# Fitting a minibinder to a strand and its flanking helices

An exposed β-strand flanked by helices poses a mixed chemical problem: backbone groups, nonpolar side chains and charges lie close together, and a binder must compensate for the water it displaces from each. Here the site belonged to a BPL/LPL catalytic domain-containing protein from Chitinophagaceae, and the binder was a 63-residue miniprotein. Every structure and binding outcome below was predicted by computation, not measured.

Target sequence: MGQLQEQKAVHGQVYFALEQTAGKGQMGKQWISEPASNIMASIVLETSGLAHSDQFFLSMAMALGCRHWFAEYAGEETLVKWPNDLYWRDRKAGGILIENKWLGAEWQFAVVGIGININQKVFPDTPRKAVSLRQITGREMDLLQELRRLCNSLELRWQQLLHGRYKEIFSDYQRYLFGRDQLCRLRKNNIVFETRIKGVSITGELQTQDQVDRQFKVGEIEWL

Starting binder: MRSAYLAMITRNGILILAPLPLTDEQIEEIIRETESGENEGAEYRIFVVSKETYEALREEFLS

Backbone model:
Amino acid sequence: MGQLQEQKAVHGQVYFALEQTAGKGQMGKQWISEPASNIMASIVLETSGLAHSDQFFLSMAMALGCRHWFAEYAGEETLVKWPNDLYWRDRKAGGILIENKWLGAEWQFAVVGIGININQKVFPDTPRKAVSLRQITGREMDLLQELRRLCNSLELRWQQLLHGRYKEIFSDYQRYLFGRDQLCRLRKNNIVFETRIKGVSITGELQTQDQVDRQFKVGEIEWL
Amino acid sequence: MRSAYLAMITRNGILILAPLPLTDEQIEEIIRETESGENEGAEYRIFVVSKETYEALREEFLS
């Protein structure tokens, strides 16, 4: 039985420890950040009360939690790039990766890995451009304060999901979807094509329109 | 400024694990609040934990 299930996990066993932060998430293999400049967090959620079909709604809720918190500083150009990347304009501000733990058919836990660029000033020259809150706002942020605010935003979205507010979550995700109604170039099976982003299906597929309407599952396409 | 391993627990039982750069004053304040019980009424109870405890918590859920 995990310490999380008792909700008093490390209480009274807190130890002071000093370790250099790696600056990389276990899941964040594609972004590069300086140590100690960004938020790299793992959020453990007890999901035993949720249905298998809620998986994408959890992904949407967590992405929206990050988006709305980030947007308090960065404004309305803060969007979610399907499925769960945080963008400001054309630049990646962070990413979310959700890993689910099952016991048989029971969804016991979700671990939400979150990496958000906060104070990093310099990014390597990579094909996918990055951005931090510091670059957007012009000021350095207190990472502990911002982690608290981010967690508060995520808690709100978690409560939305637990209370079955699926339409609100879905509507918000569609509203803040990166590239909606814009032409983009995608690759599937080494074929590059131009299409227009229309939205996301209720089961989480990316919806596009060119000569025909199409849907794609996570992992089927690459953005160019 | 030094890196610390944080475990945060919300009133609704969400566990958040994050390494953060903190000042000595921030670390001391978190430890004091935990030892005194002042954080028991907060929306988030924040603990500074050892690397070993942090890694054990991550292993419980990530592997």

In the starting model, the binder's second strand paired with target S42 and V44, while side chains reached toward the target helix bearing L143 to W158. Each mutant was made from the current lead, initially this design, and compared with it. Replacements always refer to binder residues.

## The second strand and its surroundings

L20→K was computed to be strongly unfavorable. In strand 2, the leucine had rested against target L143, L144 and L147, whereas the mutant could not be placed reliably on the target. This leucine patch probably offered nothing to offset the cost of burying a charge.

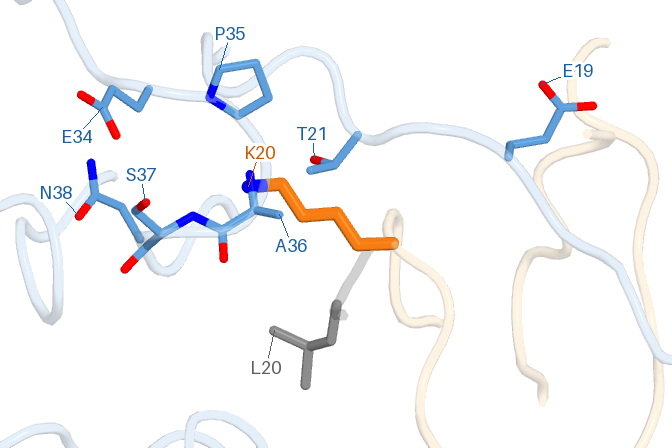
L20→K laid onto the earlier pose near target P35, A36 and S37, with the old side chain gray, the new one orange and target residues blue. Each close-up shows one of several predicted models, with close polar atoms joined by dashes; the text goes by what most predictions agree on, which may be fewer bonds.

L15→F left the modelled interface about as good as before and was not kept. The strand 2 backbone still bonded to target V44, but the side chain traded V44 for target Q13 and V14. The pose shifted and hydrogen bonds to target N152 and K101 disappeared, so gains and losses may have cancelled.

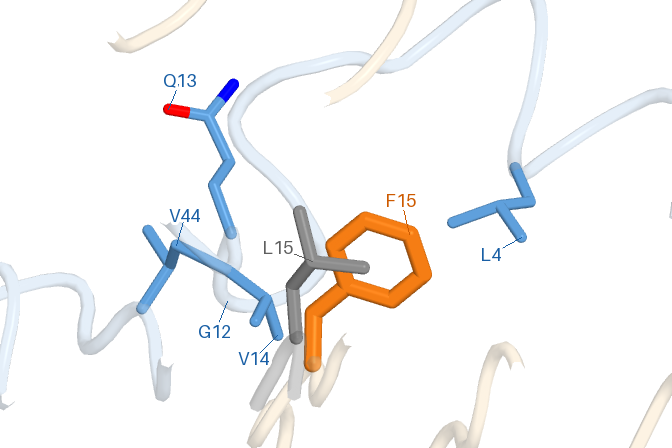
L15→F with target Q13, V14 and V44.

L57→M performed on a par with the current lead in silico, and leucine stayed. Methionine gave this helix 2 position a contact with target L18 where it had lacked a steady partner, but the added reach brought no evident benefit.

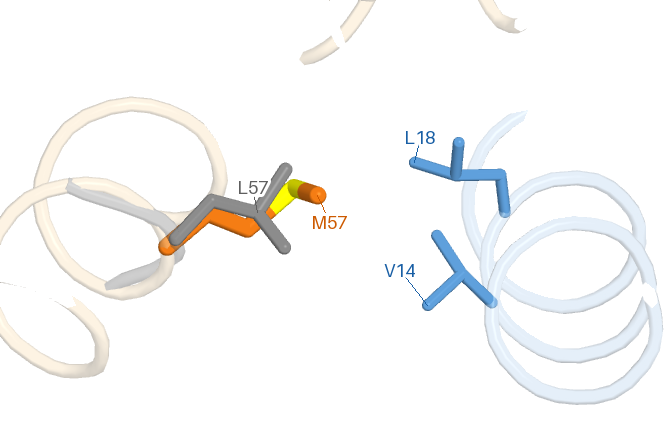
L57→M with target V14 and L18, the old binder laid onto the new pose.

## The turn beside target E155

With T10→V, the modelled interface deteriorated sharply. The strand 1 threonine had hydrogen-bonded to target E155, and the mutant had no dependable pose. Valine is similar in shape but has a methyl in place of the hydroxyl, which suggested that this hydrogen bond was an anchor.

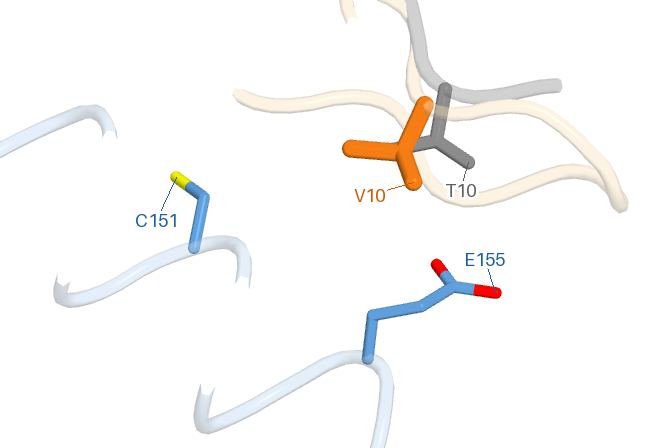
T10→V laid onto the earlier pose, with target C151 and E155.

N12→E was expected to hurt binding. The loop asparagine had also hydrogen-bonded to target E155. Glutamate remained against that residue in a shifted pose, probably turning an attraction into repulsion between carboxylates.

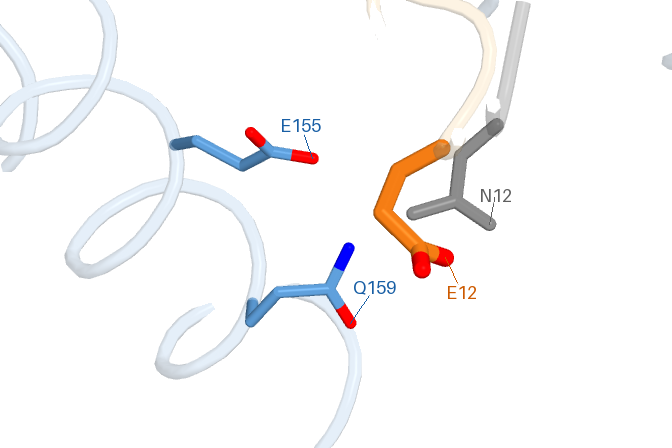
N12→E with target E155 and Q159, the old binder laid onto the new pose.

## The flanks of the interface

S3→L outperformed the starting design in silico and became the current lead. Neither side chain touched the target steadily from this strand 1 position. The binder shifted, and its Y44 left target N152 for R148, but the contacts did not clearly explain the gain.

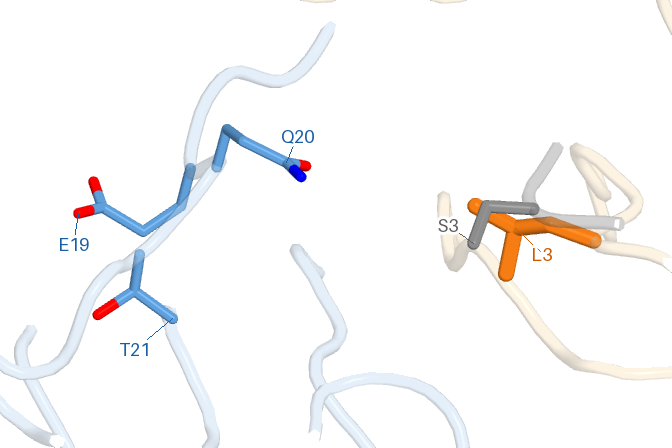
S3→L with target E19, Q20 and T21.

E60→R was computed to be favorable and was carried forward alongside L3. In the current lead, this helix 2 glutamate had no steady partner, and arginine only grazed target V10, Q13 and V14. The benefit may have been indirect: the backbone of binder N12 gained hydrogen bonds to target E155 and W158, and binder I14 reached target L154.

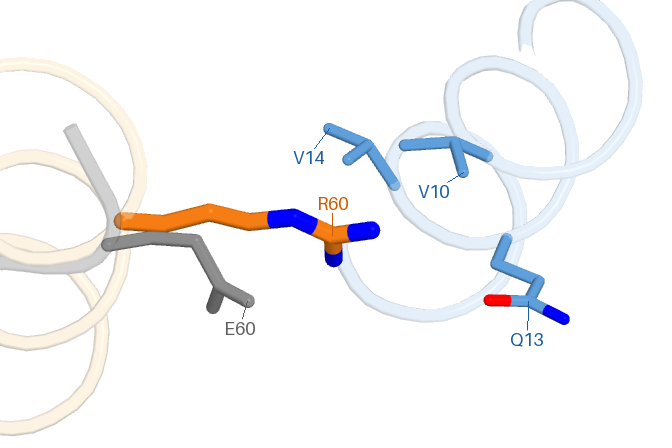
E60→R with target V10, Q13 and V14, the old binder laid onto the new pose.

The A7→I mutant underperformed in silico. Alanine in strand 1 had fitted against target L18, whereas isoleucine merely brushed target V14, and binder N12 lost its new backbone bonds. The branched side chain was perhaps too bulky for the space.

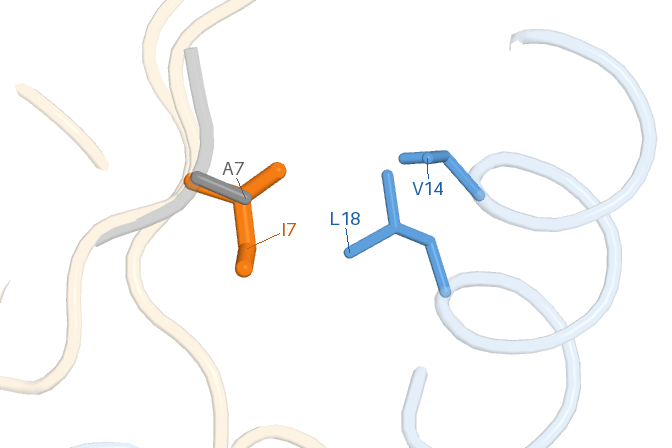
A7→I with target V14 and L18.

## The paired strand and the terminal helix

The modelled interface deteriorated with I14→N. In strand 2, isoleucine had nestled among target L45, L154, E155 and W158; asparagine retained only L45, and binder T10 lost its bond to E155. A polar amide seemed poorly suited to this largely nonpolar pocket.

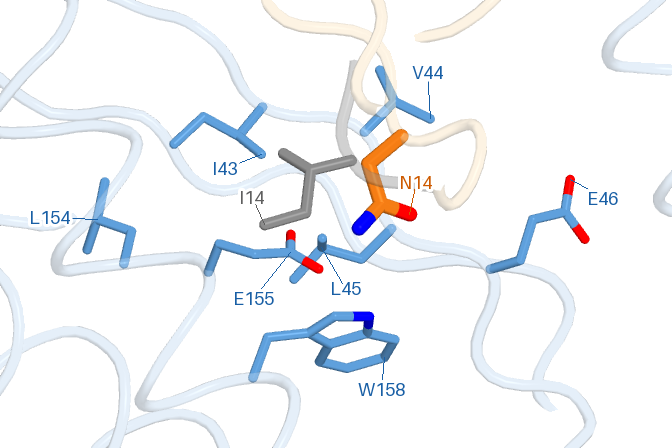
I14→N with target L45, L154, E155 and W158.

L17→F was expected to hurt binding severely. The strand 2 backbone bond to target S42 survived, and the ring added contact with target V44. However, binder N12 lost its backbone bonds and binder E40 approached the like-charged target E19, suggesting that accommodating the ring disturbed the fit elsewhere.

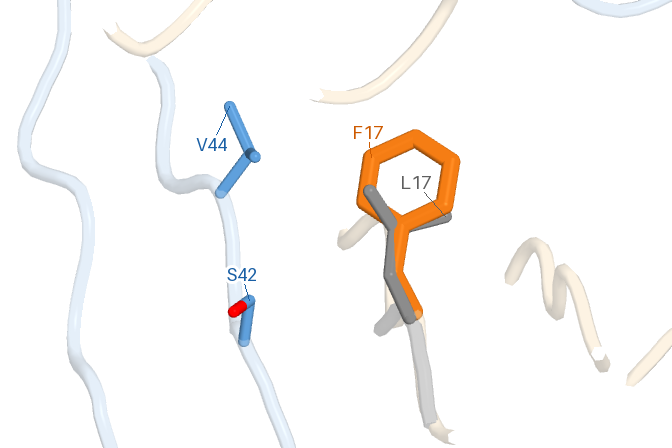
L17→F with target S42 and V44.

With I14→M, the modelled interface improved, and methionine joined L3 and R60 in the current lead. It kept isoleucine's contacts with target L45, L154 and E155 and exchanged W158 for I43, while binder N12 reached target L162. Unlike asparagine, methionine kept the position nonpolar, and its flexible chain may have followed the pocket better than isoleucine did.

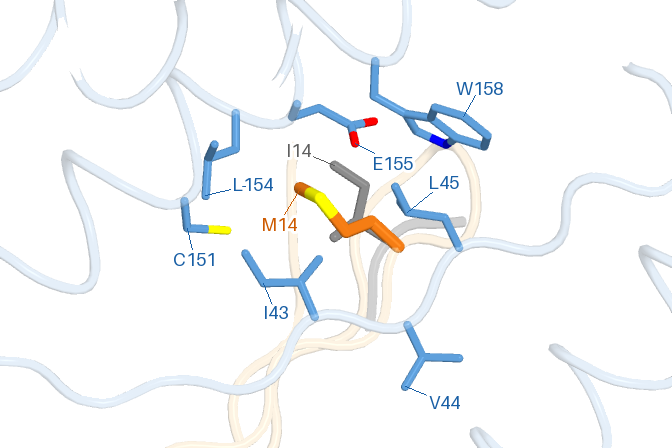
I14→M with target I43, L45, L154, E155 and W158.

L17→P was computed to be unfavorable. Proline touched target L147, but the backbone bond to target S42 vanished, the pose moved and binder N12 left target E155. Proline has no amide hydrogen, which probably compromised strand pairing. Since phenylalanine had kept the S42 bond and fared badly too, side-chain shape apparently also mattered.

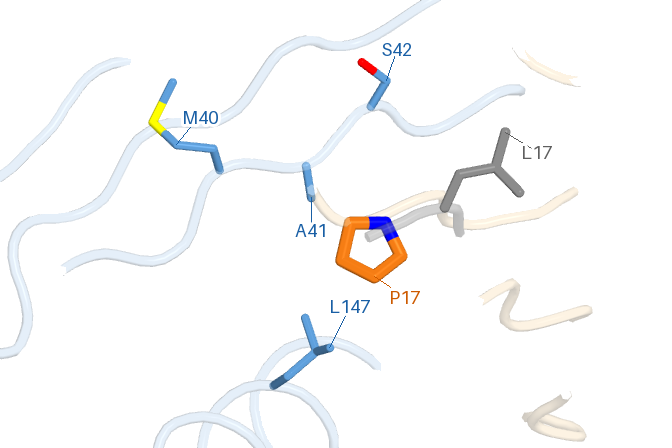
L17→P with target M40, A41, S42 and L147.

In silico, L57→D underperformed the current lead. The helix 2 leucine had by now lain lightly against target V14 and L18, and aspartate skimmed only V14. Given that methionine was tolerated, the likely cost was a charge beside nonpolar surface, or aspartate's weak tendency to form helices.

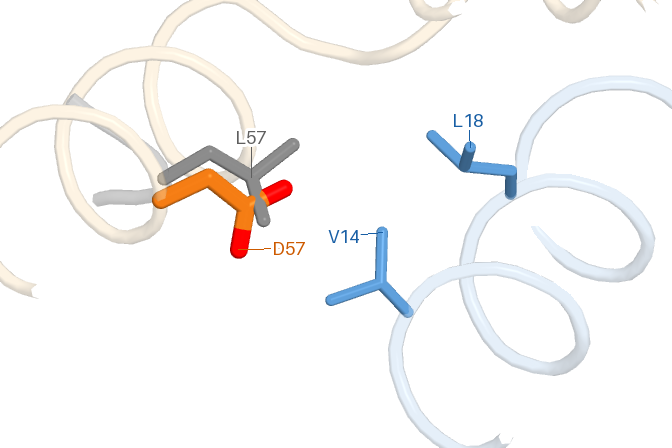
L57→D with target V14 and L18.

The replacement I16→V was expected to hurt. Both side chains reached from strand 2 to target I43 and C151, but in the mutant, binder N12 lost its backbone bonds and its contact with target L162. Removing a methylene group may have loosened the packing enough to unsettle the neighboring loop.

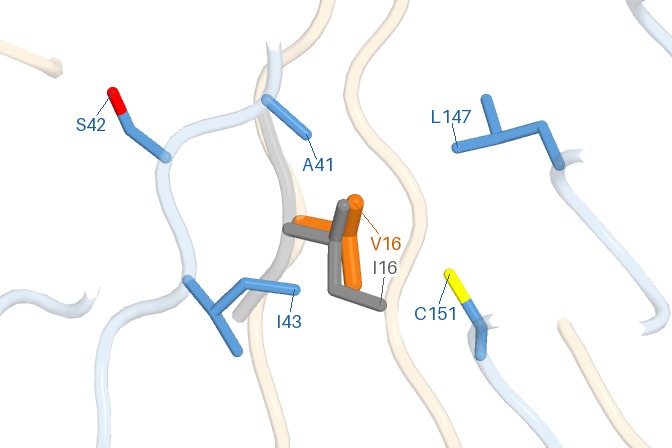
I16→V with target I43, L147 and C151.

L15→P underperformed by a wide margin in silico. Leucine had supplied both a backbone bond and side-chain contact to target V44, and with proline no convincing complex emerged. Phenylalanine had preserved the bond and been tolerated, so disrupted strand pairing was the likely cause.

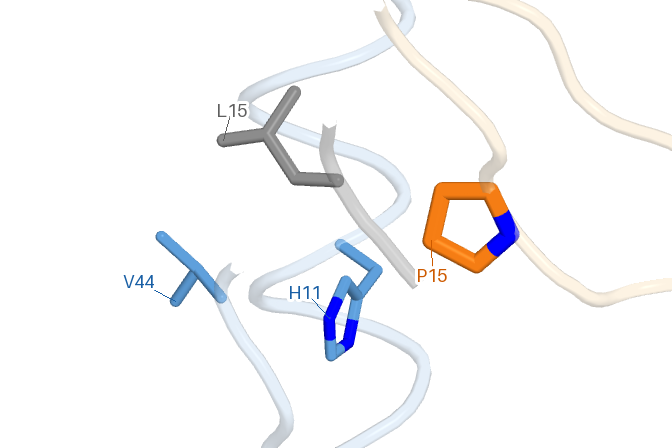
L15→P laid onto the earlier pose, with target H11 and V44.

P19→V was computed to be roughly neutral and was not adopted. Either residue made only glancing contact with target M40, suggesting that the side chain at this point in strand 2 contributed little.

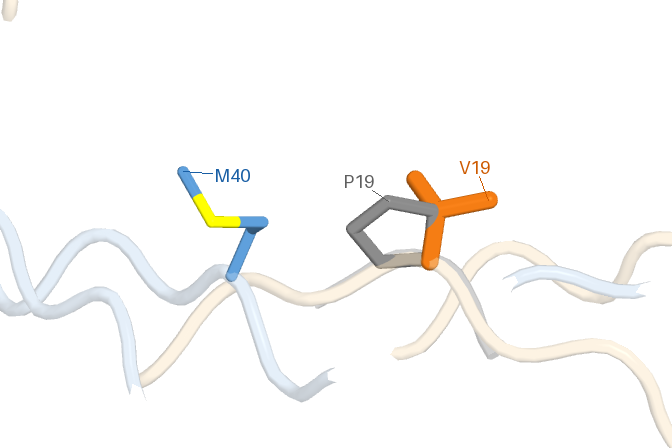
P19→V with target M40.

## The turn and the first strand

N12→S was expected neither to help nor to hurt, and asparagine remained. Serine gave up packing against target E155 and L162 but kept hydrogen bonds to E155, and bonded to target W158 through its side chain instead of its backbone. Set beside the glutamate mutant, this pointed to a preference for a neutral hydrogen-bond donor in the loop.

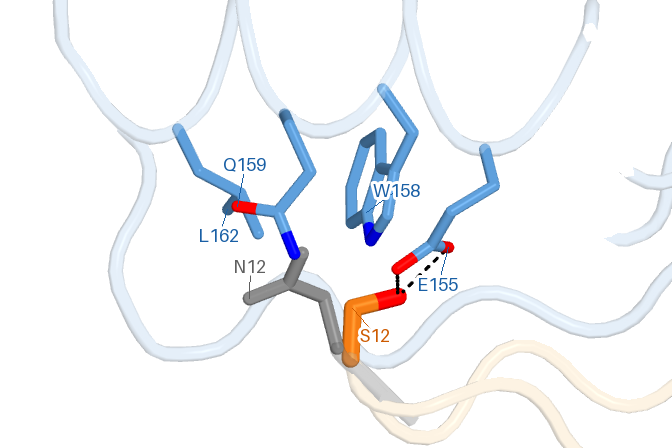
N12→S with target E155, W158, Q159 and L162.

Y5→L made the modelled interface deteriorate greatly. The strand 1 tyrosine had only just reached target G28; leucine had no steady partner, and the pose shifted, separating binder Y44 from target R148. So faint a direct contact hardly explained the loss, though the ring may have supported the binder's own fold.

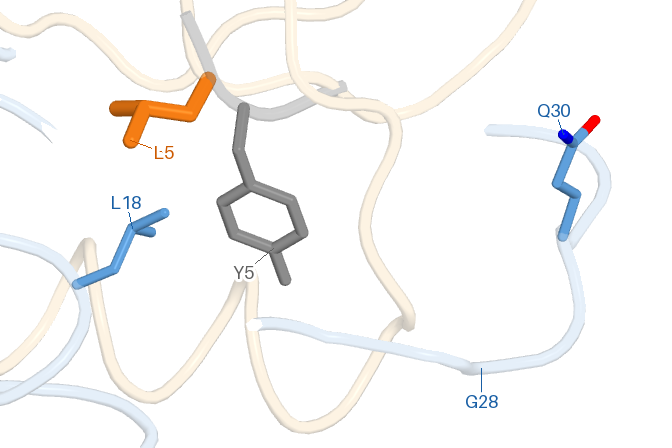
Y5→L with target L18, G28 and Q30.

## The interface as a whole

The best design overall was S3→L/I14→M/E60→R, which far outperformed the starting binder in silico and had a confidently predicted interface.

Final binder: MRLAYLAMITRNGMLILAPLPLTDEQIEEIIRETESGENEGAEYRIFVVSKETYEALRERFLS

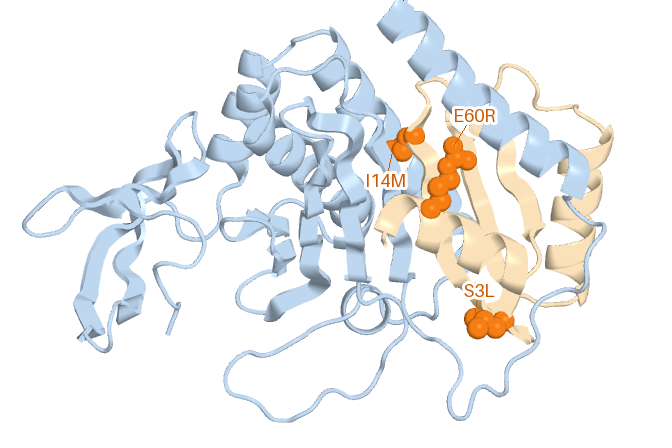
The final complex, with the target pale blue, the binder pale orange and side chains that differ from the start as orange spheres.

The predictions favored a binder strand that paired with target V44 and S42 through positions 15 and 17. Leucine suited both, and phenylalanine was tolerated only at 15. Around this pairing they favored well-sized nonpolar side chains: methionine at 14 against target I43, L45 and L154, isoleucine at 16 against target I43 and C151, and leucine at 20 on the target's leucine patch. Target E155 was best met by neutral donors, threonine at binder position 10 and asparagine or serine at 12.

Elsewhere on the binder, the models preferred a small residue at 7 and a nonpolar one at 57, along with L3, Y5 and R60 for less evident reasons. They argued against proline at 15 or 17, excess bulk at 7 or 17, a shorter side chain at 16, polar or charged groups on the nonpolar patches, and either a lost hydroxyl or an added carboxylate facing target E155.